The target is a bacterial mannose-1-phosphate guanylyltransferase 1, or possibly one domain of it. Its site is a largely hydrophobic face of beta strands, bordered by loops with polar and charged residues. The binder, a 69-residue miniprotein, lays two helices across that face. All structures and binding outcomes here come from computation, and none has been measured.

Target sequence: MESSQNGIYLEVGKRPWGEYYVLQDEEYFKLKKIVVNPGQRLSYQYHFKRQEFWTVVKGNAVVTLEGEEHLLGYGESIFIPREAKHRIENRSSETLEFVEVQTGSYFGEDDIVRIEDDYQRD

Starting binder: QRYDAKELGLTEEELQFLDGIAQRQLHAAIVEYFRVGSVASLRRLNEALRAFGIIQQLLNDVEEEKARQ

The two are predicted to dock like this:
């Protein structure tokens, strides 16, 4: 049963490149859906205490992992190890949606080191 | 509950094999849940998420032990 869009999400966040929805936050994992607007990209970043598993569920992604580009279409996945530099980009005119599974010892944003950020966020 | 690879009787090679299976199962479960959205698909997604998280914790522990040597 749908009460409201935020009724089934633990958290909804807006960002300059799009938005994210926290679906589950459990002992062994945190599950998010992330929406990236056409032409936008996330920061080029790494983190120490978590790794991530990304699966595209709508659109097409360009993932930079340790400086190498990977093209991901619908239903394709990529694993982001701890401390690996990574970025996801939507180079198309359609919305990109992907699912991010975080695993590790700590999921806080203060573990993130941003190398390049189009929006100068702190 | 933190798990221990030695207590489970798992080698690094076996964990890497299980990791491959866990990633494939998680991938399939994500695609299914976001297409169908049923209670059954959510249950399978939760099972895959937990398995993947545990396998990743075990692999991370093995890597940390190797780094201390």
């Amino acid at each position: 049963m749908e009460s409201s869009q935020n009724g089934i999400y633990l958290e909804v966040g807006k960002r300059p490149w799009g938005e994210y929805y926290v679906l589950q936050d459990e002992e062994y994992f945190k599950l998010k859906k992330i929406v990236v607007n056409p032409g936008q990209r996330l920061s080029y970043q790494y983190h120490f205490k978590r790794q991530e598993f990304w699966t595209v569920v709508k659109g097409n992604a360009v993932v930079t992992l340790e400086g190498e580009e990977h093209l991901l279409g619908y239903g394709e996945s990529i694993f982001i190890p701890r401390e690996a530099k990574h970025r996801i980009e939507n180079r198309s005119s359609e919305t990109l949606e992907f699912v991010e599974v975080q695993t590790g010892s700590y999921f806080g944003e203060d573990d993130i080191v941003r190398i390049e950020d189009d929006y100068q966020r702190d | 509950q933190r798990y221990d690879a030695k207590e489970l009787g798992l080698t690094e090679e076996e964990l890497q094999f299980l990791d491959g299976i866990a990633q494939r199962q998680l991938h399939a479960a994500i695609v299914e849940y976001f297409r169908v959205g049923s209670v059954a698909s959510l249950r399978r997604l939760n099972e895959a998420l937990r398995a993947f998280g545990i396998i990743q914790q075990l692999l991370n522990d093995v890597e940390e032990e190797k780094a201390r040597q």

Every mutation is in the binder and is made on the best design so far, which is also the basis for comparison.

Q: Asn60, on the second helix, only grazes the target's Gln51 and Arg82. What does p.Asn60Gln do?

A: Predicted binding is about the same. The longer amide rests against Arg82, apparently to little benefit, and Asn60 stays.

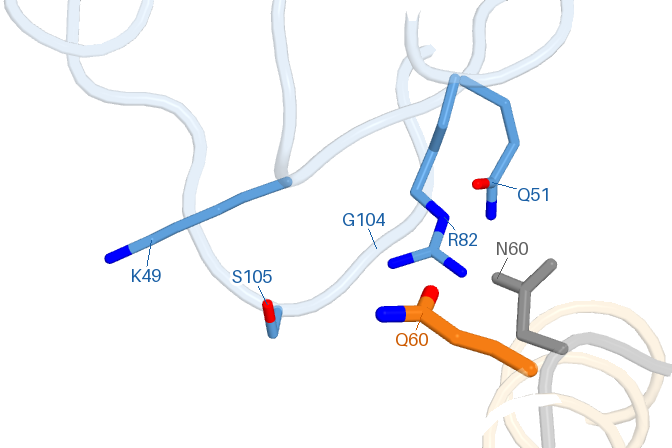
The p.Asn60Gln mutation near target Gln51 and Arg82, with the old side chain gray, the new one orange and target residues blue. Dashes in these pictures mark polar contacts in a single prediction; the text goes by what most predictions agree on, which may be fewer bonds.

Q: On the first helix, Leu26 contacts target Phe53 and Val101, while Ile30 contacts target Thr55 and Val99. What happens with p.Leu26Tyr and p.Ile30Trp?

A: Predicted binding is much weaker, and the binder has no reliable placement. Two large rings may be more than this flat surface can accommodate, though either could be responsible.

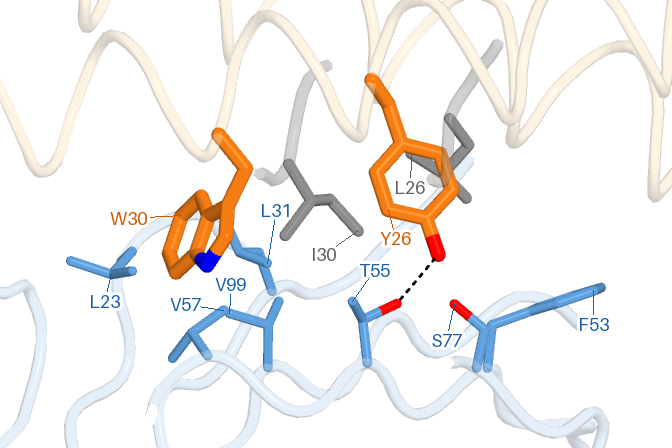
The p.Leu26Tyr and p.Ile30Trp mutations with target Phe53, Thr55 and Val99.

Q: Ile54, on the second helix, lies against target Tyr28. How does p.Ile54Glu fare?

A: It weakens predicted binding and leaves the pose uncertain. A charged carboxylate is probably a poorer partner for the ring than a hydrocarbon.

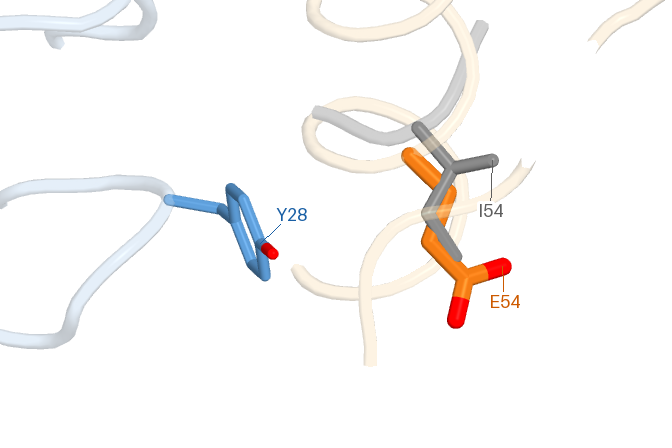
The p.Ile54Glu mutation beside target Tyr28.

Q: What about p.Ile54Asn, at that same Tyr28 contact, with p.Gln56Arg, where glutamine touches target Thr103?

A: Predicted binding is weaker, again without a dependable pose. This fits a hydrophobic preference at position 54, but the arginine may contribute.

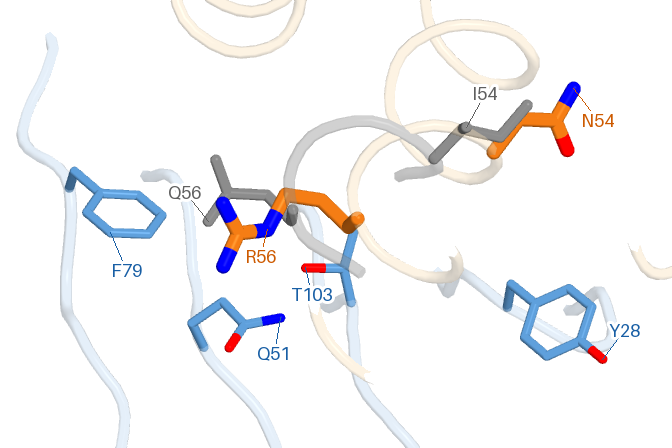
The p.Ile54Asn and p.Gln56Arg mutations with target Tyr28 and Thr103.

Q: The binder's Gln23 and Phe52 both meet target Phe53, and Phe52 also touches target Val101 and Thr103. What follows from p.Gln23Arg and p.Phe52Tyr?

A: Predicted binding is much stronger, and both mutations carry forward. Arg23 reaches target Phe79 as well as Phe53, while Tyr52 keeps the old ring's partners. Arginine's flat, charged tip suits aromatic rings, and tyrosine adds polarity without giving up packing, but their contributions cannot be separated.

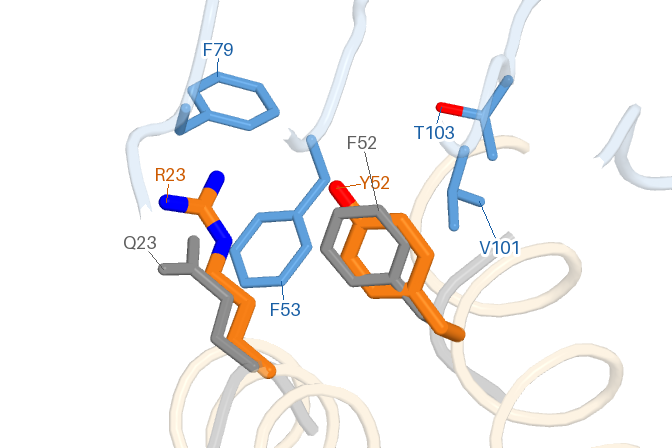
The p.Gln23Arg and p.Phe52Tyr mutations with target Phe53, Phe79, Val101 and Thr103.

Q: On the second helix, Gly53 skims target Tyr28 and Thr103, and Gln57 leans on Tyr28. What do p.Gly53Ala and p.Gln57Glu bring?

A: The pair gives weaker predicted binding. Ala53 meets target Tyr28 and Phe29, but Glu57 hardly reaches Tyr28 and the binder's Ile54 loses it. The added methyl or the new charge may unsettle this corner.

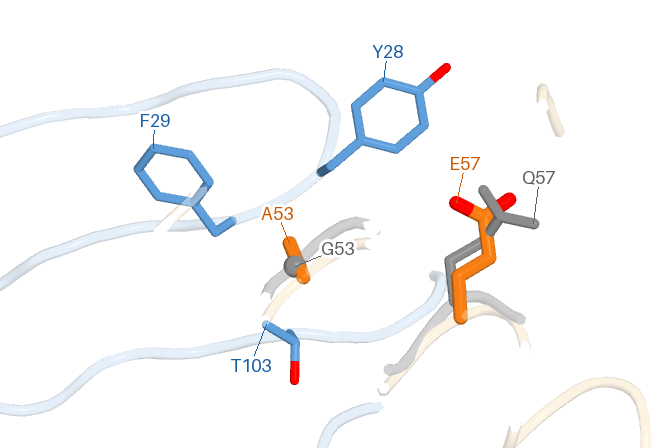
The p.Gly53Ala and p.Gln57Glu mutations with target Tyr28, Phe29 and Thr103.

Q: Arg2, in the binder's opening loop, makes only passing contact with target Glu27 and Tyr28. What is the effect of p.Arg2Ile?

A: Predicted binding weakens. Isoleucine touches the same residues just as lightly, so the contacts offer no explanation.

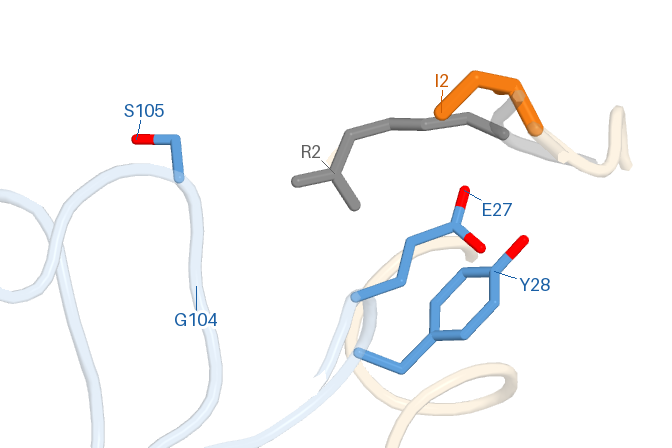
The p.Arg2Ile mutation near target Glu27 and Tyr28.

Q: How does p.Gly53Ile do on its own, where glycine brushes target Tyr28 and Thr103?

A: Predicted binding is much weaker. Ile53 presses on target Phe29, and the binder's Asn60 gains a hydrogen bond to target Arg82. However, the binder's Gln1 and Tyr3 lose target Tyr28, and its Leu26 loses target Val101. Bulk here probably forces the binder to shift.

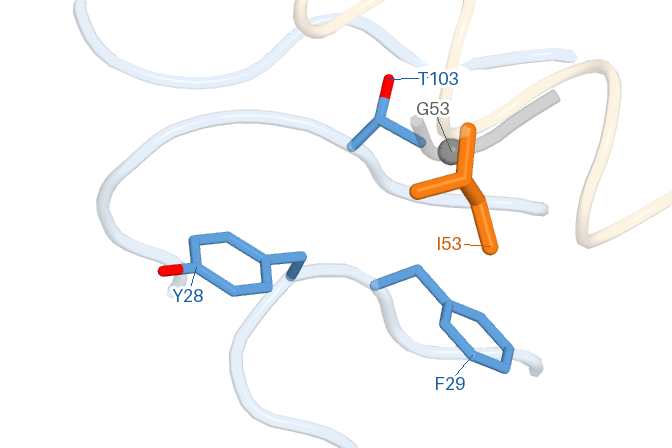
The p.Gly53Ile mutation with target Tyr28, Phe29 and Thr103.

Q: Leu49, on the second helix, sits among target Phe29, Leu31 and Val101. What comes of p.Leu49Val?

A: This design has much weaker predicted binding. Valine keeps those partners, but among other shifts, the binder's Ile54 leaves target Tyr28 and its Glu64 loses a salt bridge to target Arg82. The shorter side chain may seat the helix differently.

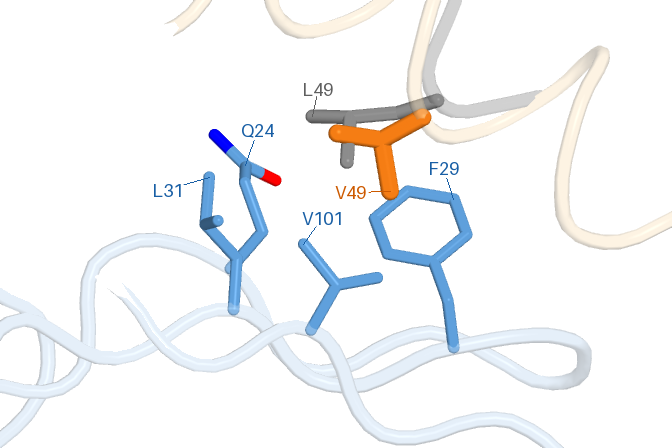
The p.Leu49Val mutation among target Phe29, Leu31 and Val101.

Q: And p.Leu49Tyr in that hydrophobic patch, together with p.Glu63Gly, where glutamate just brushes target Arg82?

A: Predicted binding is far weaker, with no trustworthy pose. Tyrosine may crowd the patch, and glycine may loosen the helix.

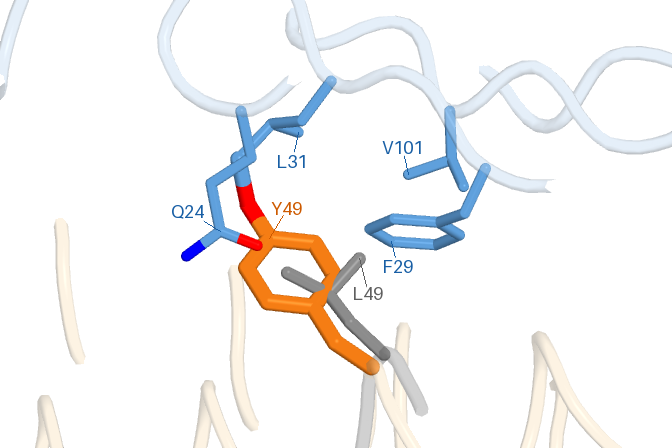
The p.Leu49Tyr mutation with target Phe29, Leu31 and Val101.

Q: What if p.Leu49Ile, at the same patch, is paired with p.Gln56Leu, where glutamine meets target Thr103?

A: The result is much weaker predicted binding and an unresolved placement. Isoleucine branches closer to the backbone than leucine and may fit poorly, although Leu56 could share the blame.

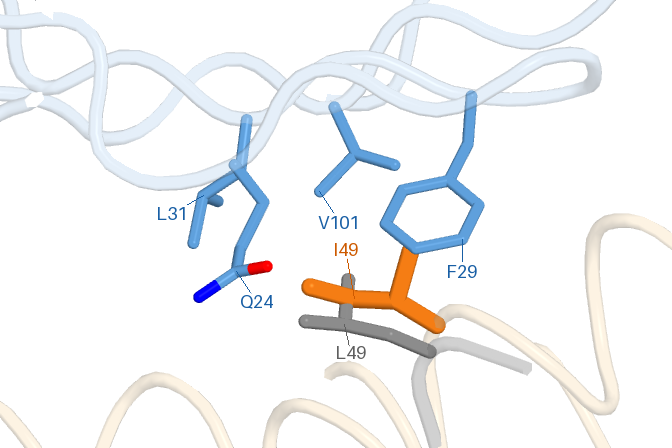
The p.Leu49Ile mutation with target Phe29, Leu31 and Val101.

Q: Glu64, near the end of the second helix, forms a salt bridge with target Arg82. What does p.Glu64Asp change?

A: Predicted binding becomes much stronger, and Asp64 is kept. The salt bridge survives, the binder's Asn60 now packs and hydrogen bonds with Arg82, and its Ile30 reaches target Phe53. The shorter acid plausibly brings Arg82 closer to the helix.

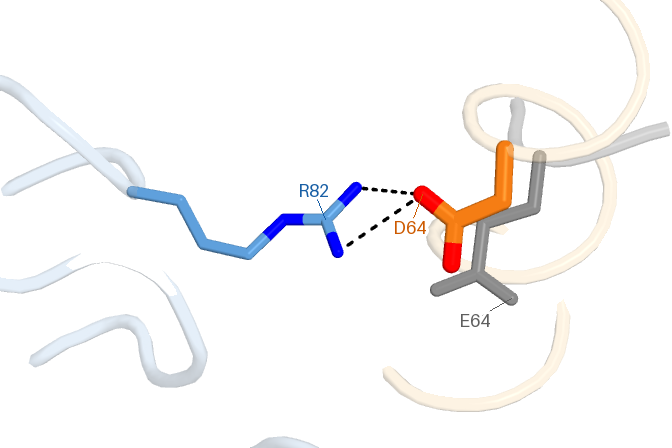
The p.Glu64Asp mutation beside target Arg82.

Q: How does p.Leu49Phe fare, where leucine contacts target Phe29, Leu31 and Val101?

A: Predicted binding is much weaker. The ring adds contacts with target Gln24, Glu26 and Lys30, but the binder's Gln1 and Tyr3 lose their hold on the target's Glu27–Tyr28 loop, even as its Arg2 engages Tyr28. The extra bulk seems to displace existing interactions.

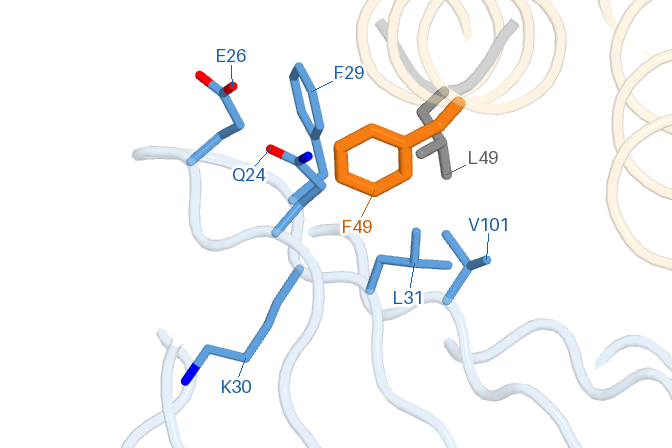
The p.Leu49Phe mutation with target Gln24, Glu26, Phe29, Lys30, Leu31 and Val101.

Q: Asn46, on the second helix, hydrogen bonds to target Gln24. What happens with p.Asn46Glu?

A: Predicted binding is essentially unchanged. Glutamate keeps the hydrogen bond and adds some packing, suggesting either polar residue can serve. Asn46 remains.

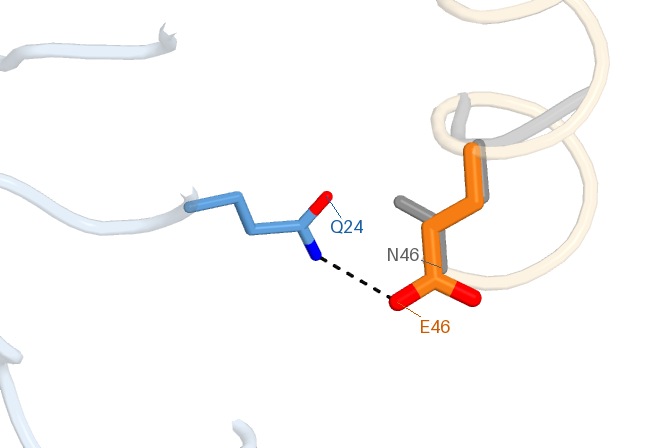
The p.Asn46Glu mutation beside target Gln24.

Q: Phe34, on the first helix, covers target Leu23, Val57 and Val99. What does p.Phe34Tyr do alongside p.Leu49Tyr in the patch around target Phe29?

A: Together they make predicted binding much weaker. Tyr34 trades Leu23 for target Lys33, and Tyr49 hydrogen bonds to the backbone of target Phe29 and Lys30. The binder's Gln1 and Tyr3 lose their contacts, as they did with Phe49, which suggests crowding at position 49 without ruling out Tyr34.

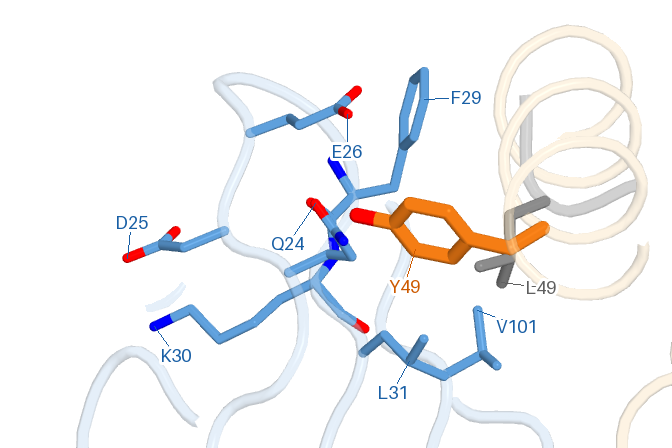
The p.Leu49Tyr mutation with target Gln24, Phe29, Lys30, Leu31 and Val101.

Q: Leu42, on the second helix, scarcely reaches target Gln24, and Asp64 pairs with target Arg82. What about p.Leu42Arg with p.Asp64Asn?

A: Predicted binding is weaker. Arg42 gains a hydrogen bond to Gln24, but neutral Asn64 replaces the salt bridge with a hydrogen bond, and the binder's Asn60 loses its own bond to Arg82. The missing charge is a plausible cause, though it is not tested alone.

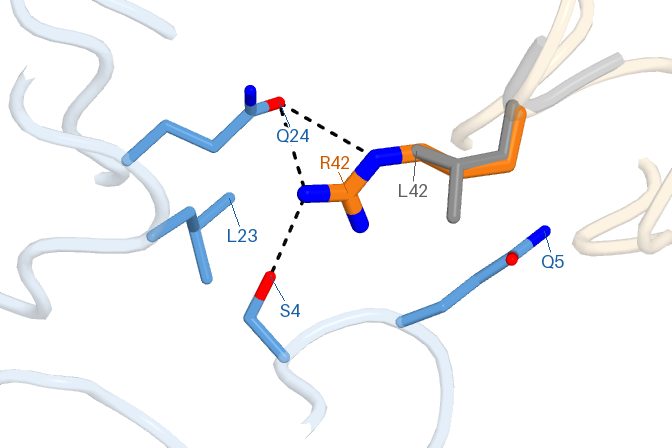
The p.Leu42Arg mutation near target Leu23 and Gln24.

Q: His27, on the first helix, touches target Phe53 and hydrogen bonds to the backbone of target Gly75. Leu58, on the second, has no lasting target contact. How do p.His27Ala and p.Leu58Met fare?

A: Predicted binding is stronger, and both are retained. Ala27 keeps Phe53 without the hydrogen bond, and Met58 stays off the target. The binder's Gln56 gains target Phe79, while its Ile30 and Gln57 lose target Phe53 and Tyr28, respectively. These contacts do not clearly explain the gain, though alanine and methionine both suit helices.

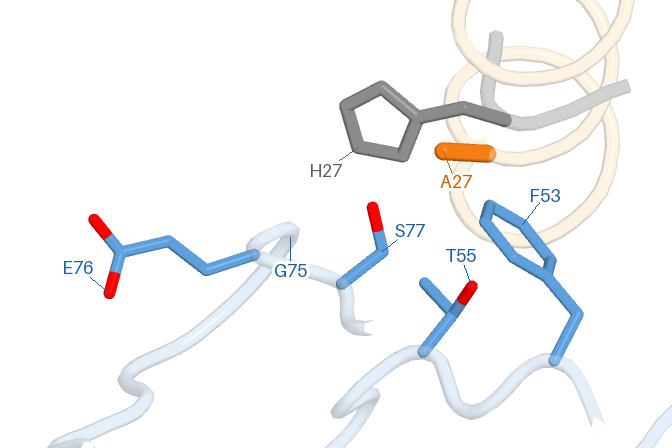
The p.His27Ala mutation with target Phe53 and Gly75.

Q: Ala27 rests on target Phe53, and Glu63 now forms a salt bridge with target Arg82. What follows from p.Ala27Ser and p.Glu63Ala?

A: Predicted binding holds about level, and neither is adopted. Ser27 still meets Phe53, while Ala63 hardly touches Arg82. The binder's Asp64 may supply enough charge there.

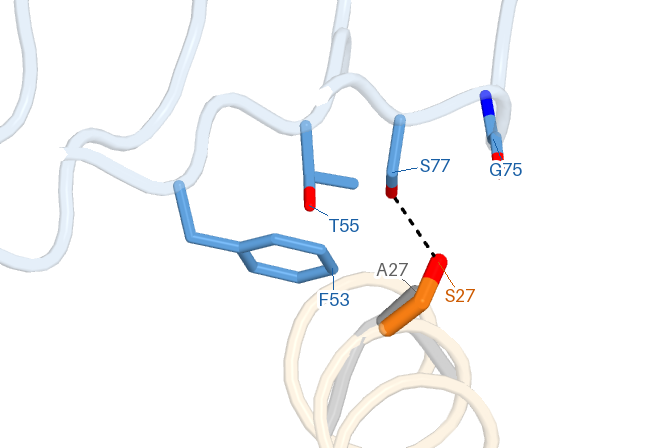
The p.Ala27Ser mutation with target Phe53, Thr55 and Gly75.

Q: Val31, on the first helix, contacts target Tyr74 and Gly75, while Leu45, on the second, grazes target Leu31. What do p.Val31Gly and p.Leu45Phe do?

A: There is little change in predicted binding, so neither is kept. Phe45 packs against Leu31, and the binder's Gly31 and Arg35 make backbone hydrogen bonds with Tyr74. Packing lost by its Leu26, Phe34 and Asn60 may offset these gains.

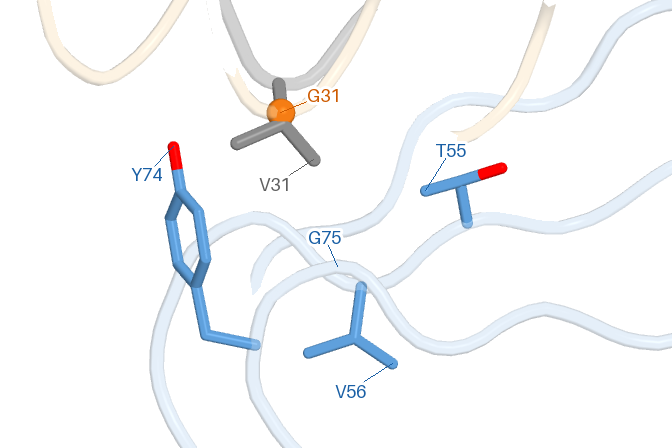
The p.Val31Gly mutation with target Tyr74 and Gly75.

The best design overall carries p.Gln23Arg, p.His27Ala, p.Phe52Tyr, p.Leu58Met and p.Glu64Asp. Its modelled interface is confident, and its predicted binding is much stronger than the starting binder's.

Final binder: QRYDAKELGLTEEELQFLDGIARRQLAAAIVEYFRVGSVASLRRLNEALRAYGIIQQMLNDVEDEKARQ

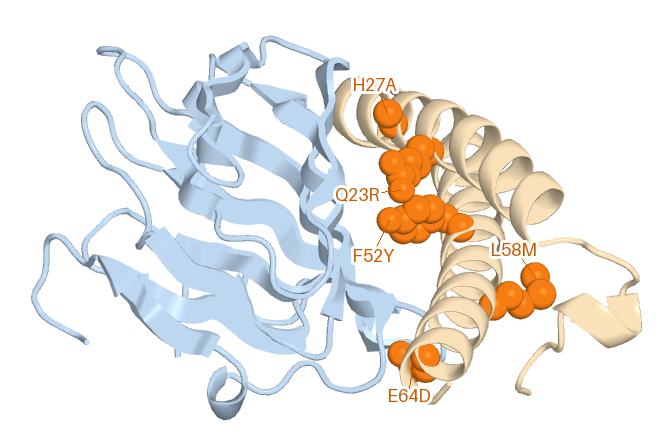
The final complex, with the target pale blue, the binder pale orange and side chains that differ from the start shown as orange spheres.

For this target, the predictions favor a closely fitted hydrophobic center. The binder's Leu26, Ile30 and Phe34 cover the strands around target Phe53, Val99 and Val101. Leucine is preferred at binder position 49, against target Phe29 and Leu31, and glycine at position 53. The binder's Arg23 and Tyr52 are favored as a pair around target Phe53, and a small residue suffices at position 27.

At the edges, the predictions favor hydrophobic Ile54 against target Tyr28, a polar residue at binder position 46 for target Gln24, and Asp64, supported by Asn60, for target Arg82. They argue against resizing Leu49, adding bulk at Gly53, placing large rings at both 26 and 30, making position 54 polar, or swapping Arg2 for isoleucine. New contacts deserve caution when they cost the binder's Gln1 and Tyr3 their hold on the target's Glu27–Tyr28 loop.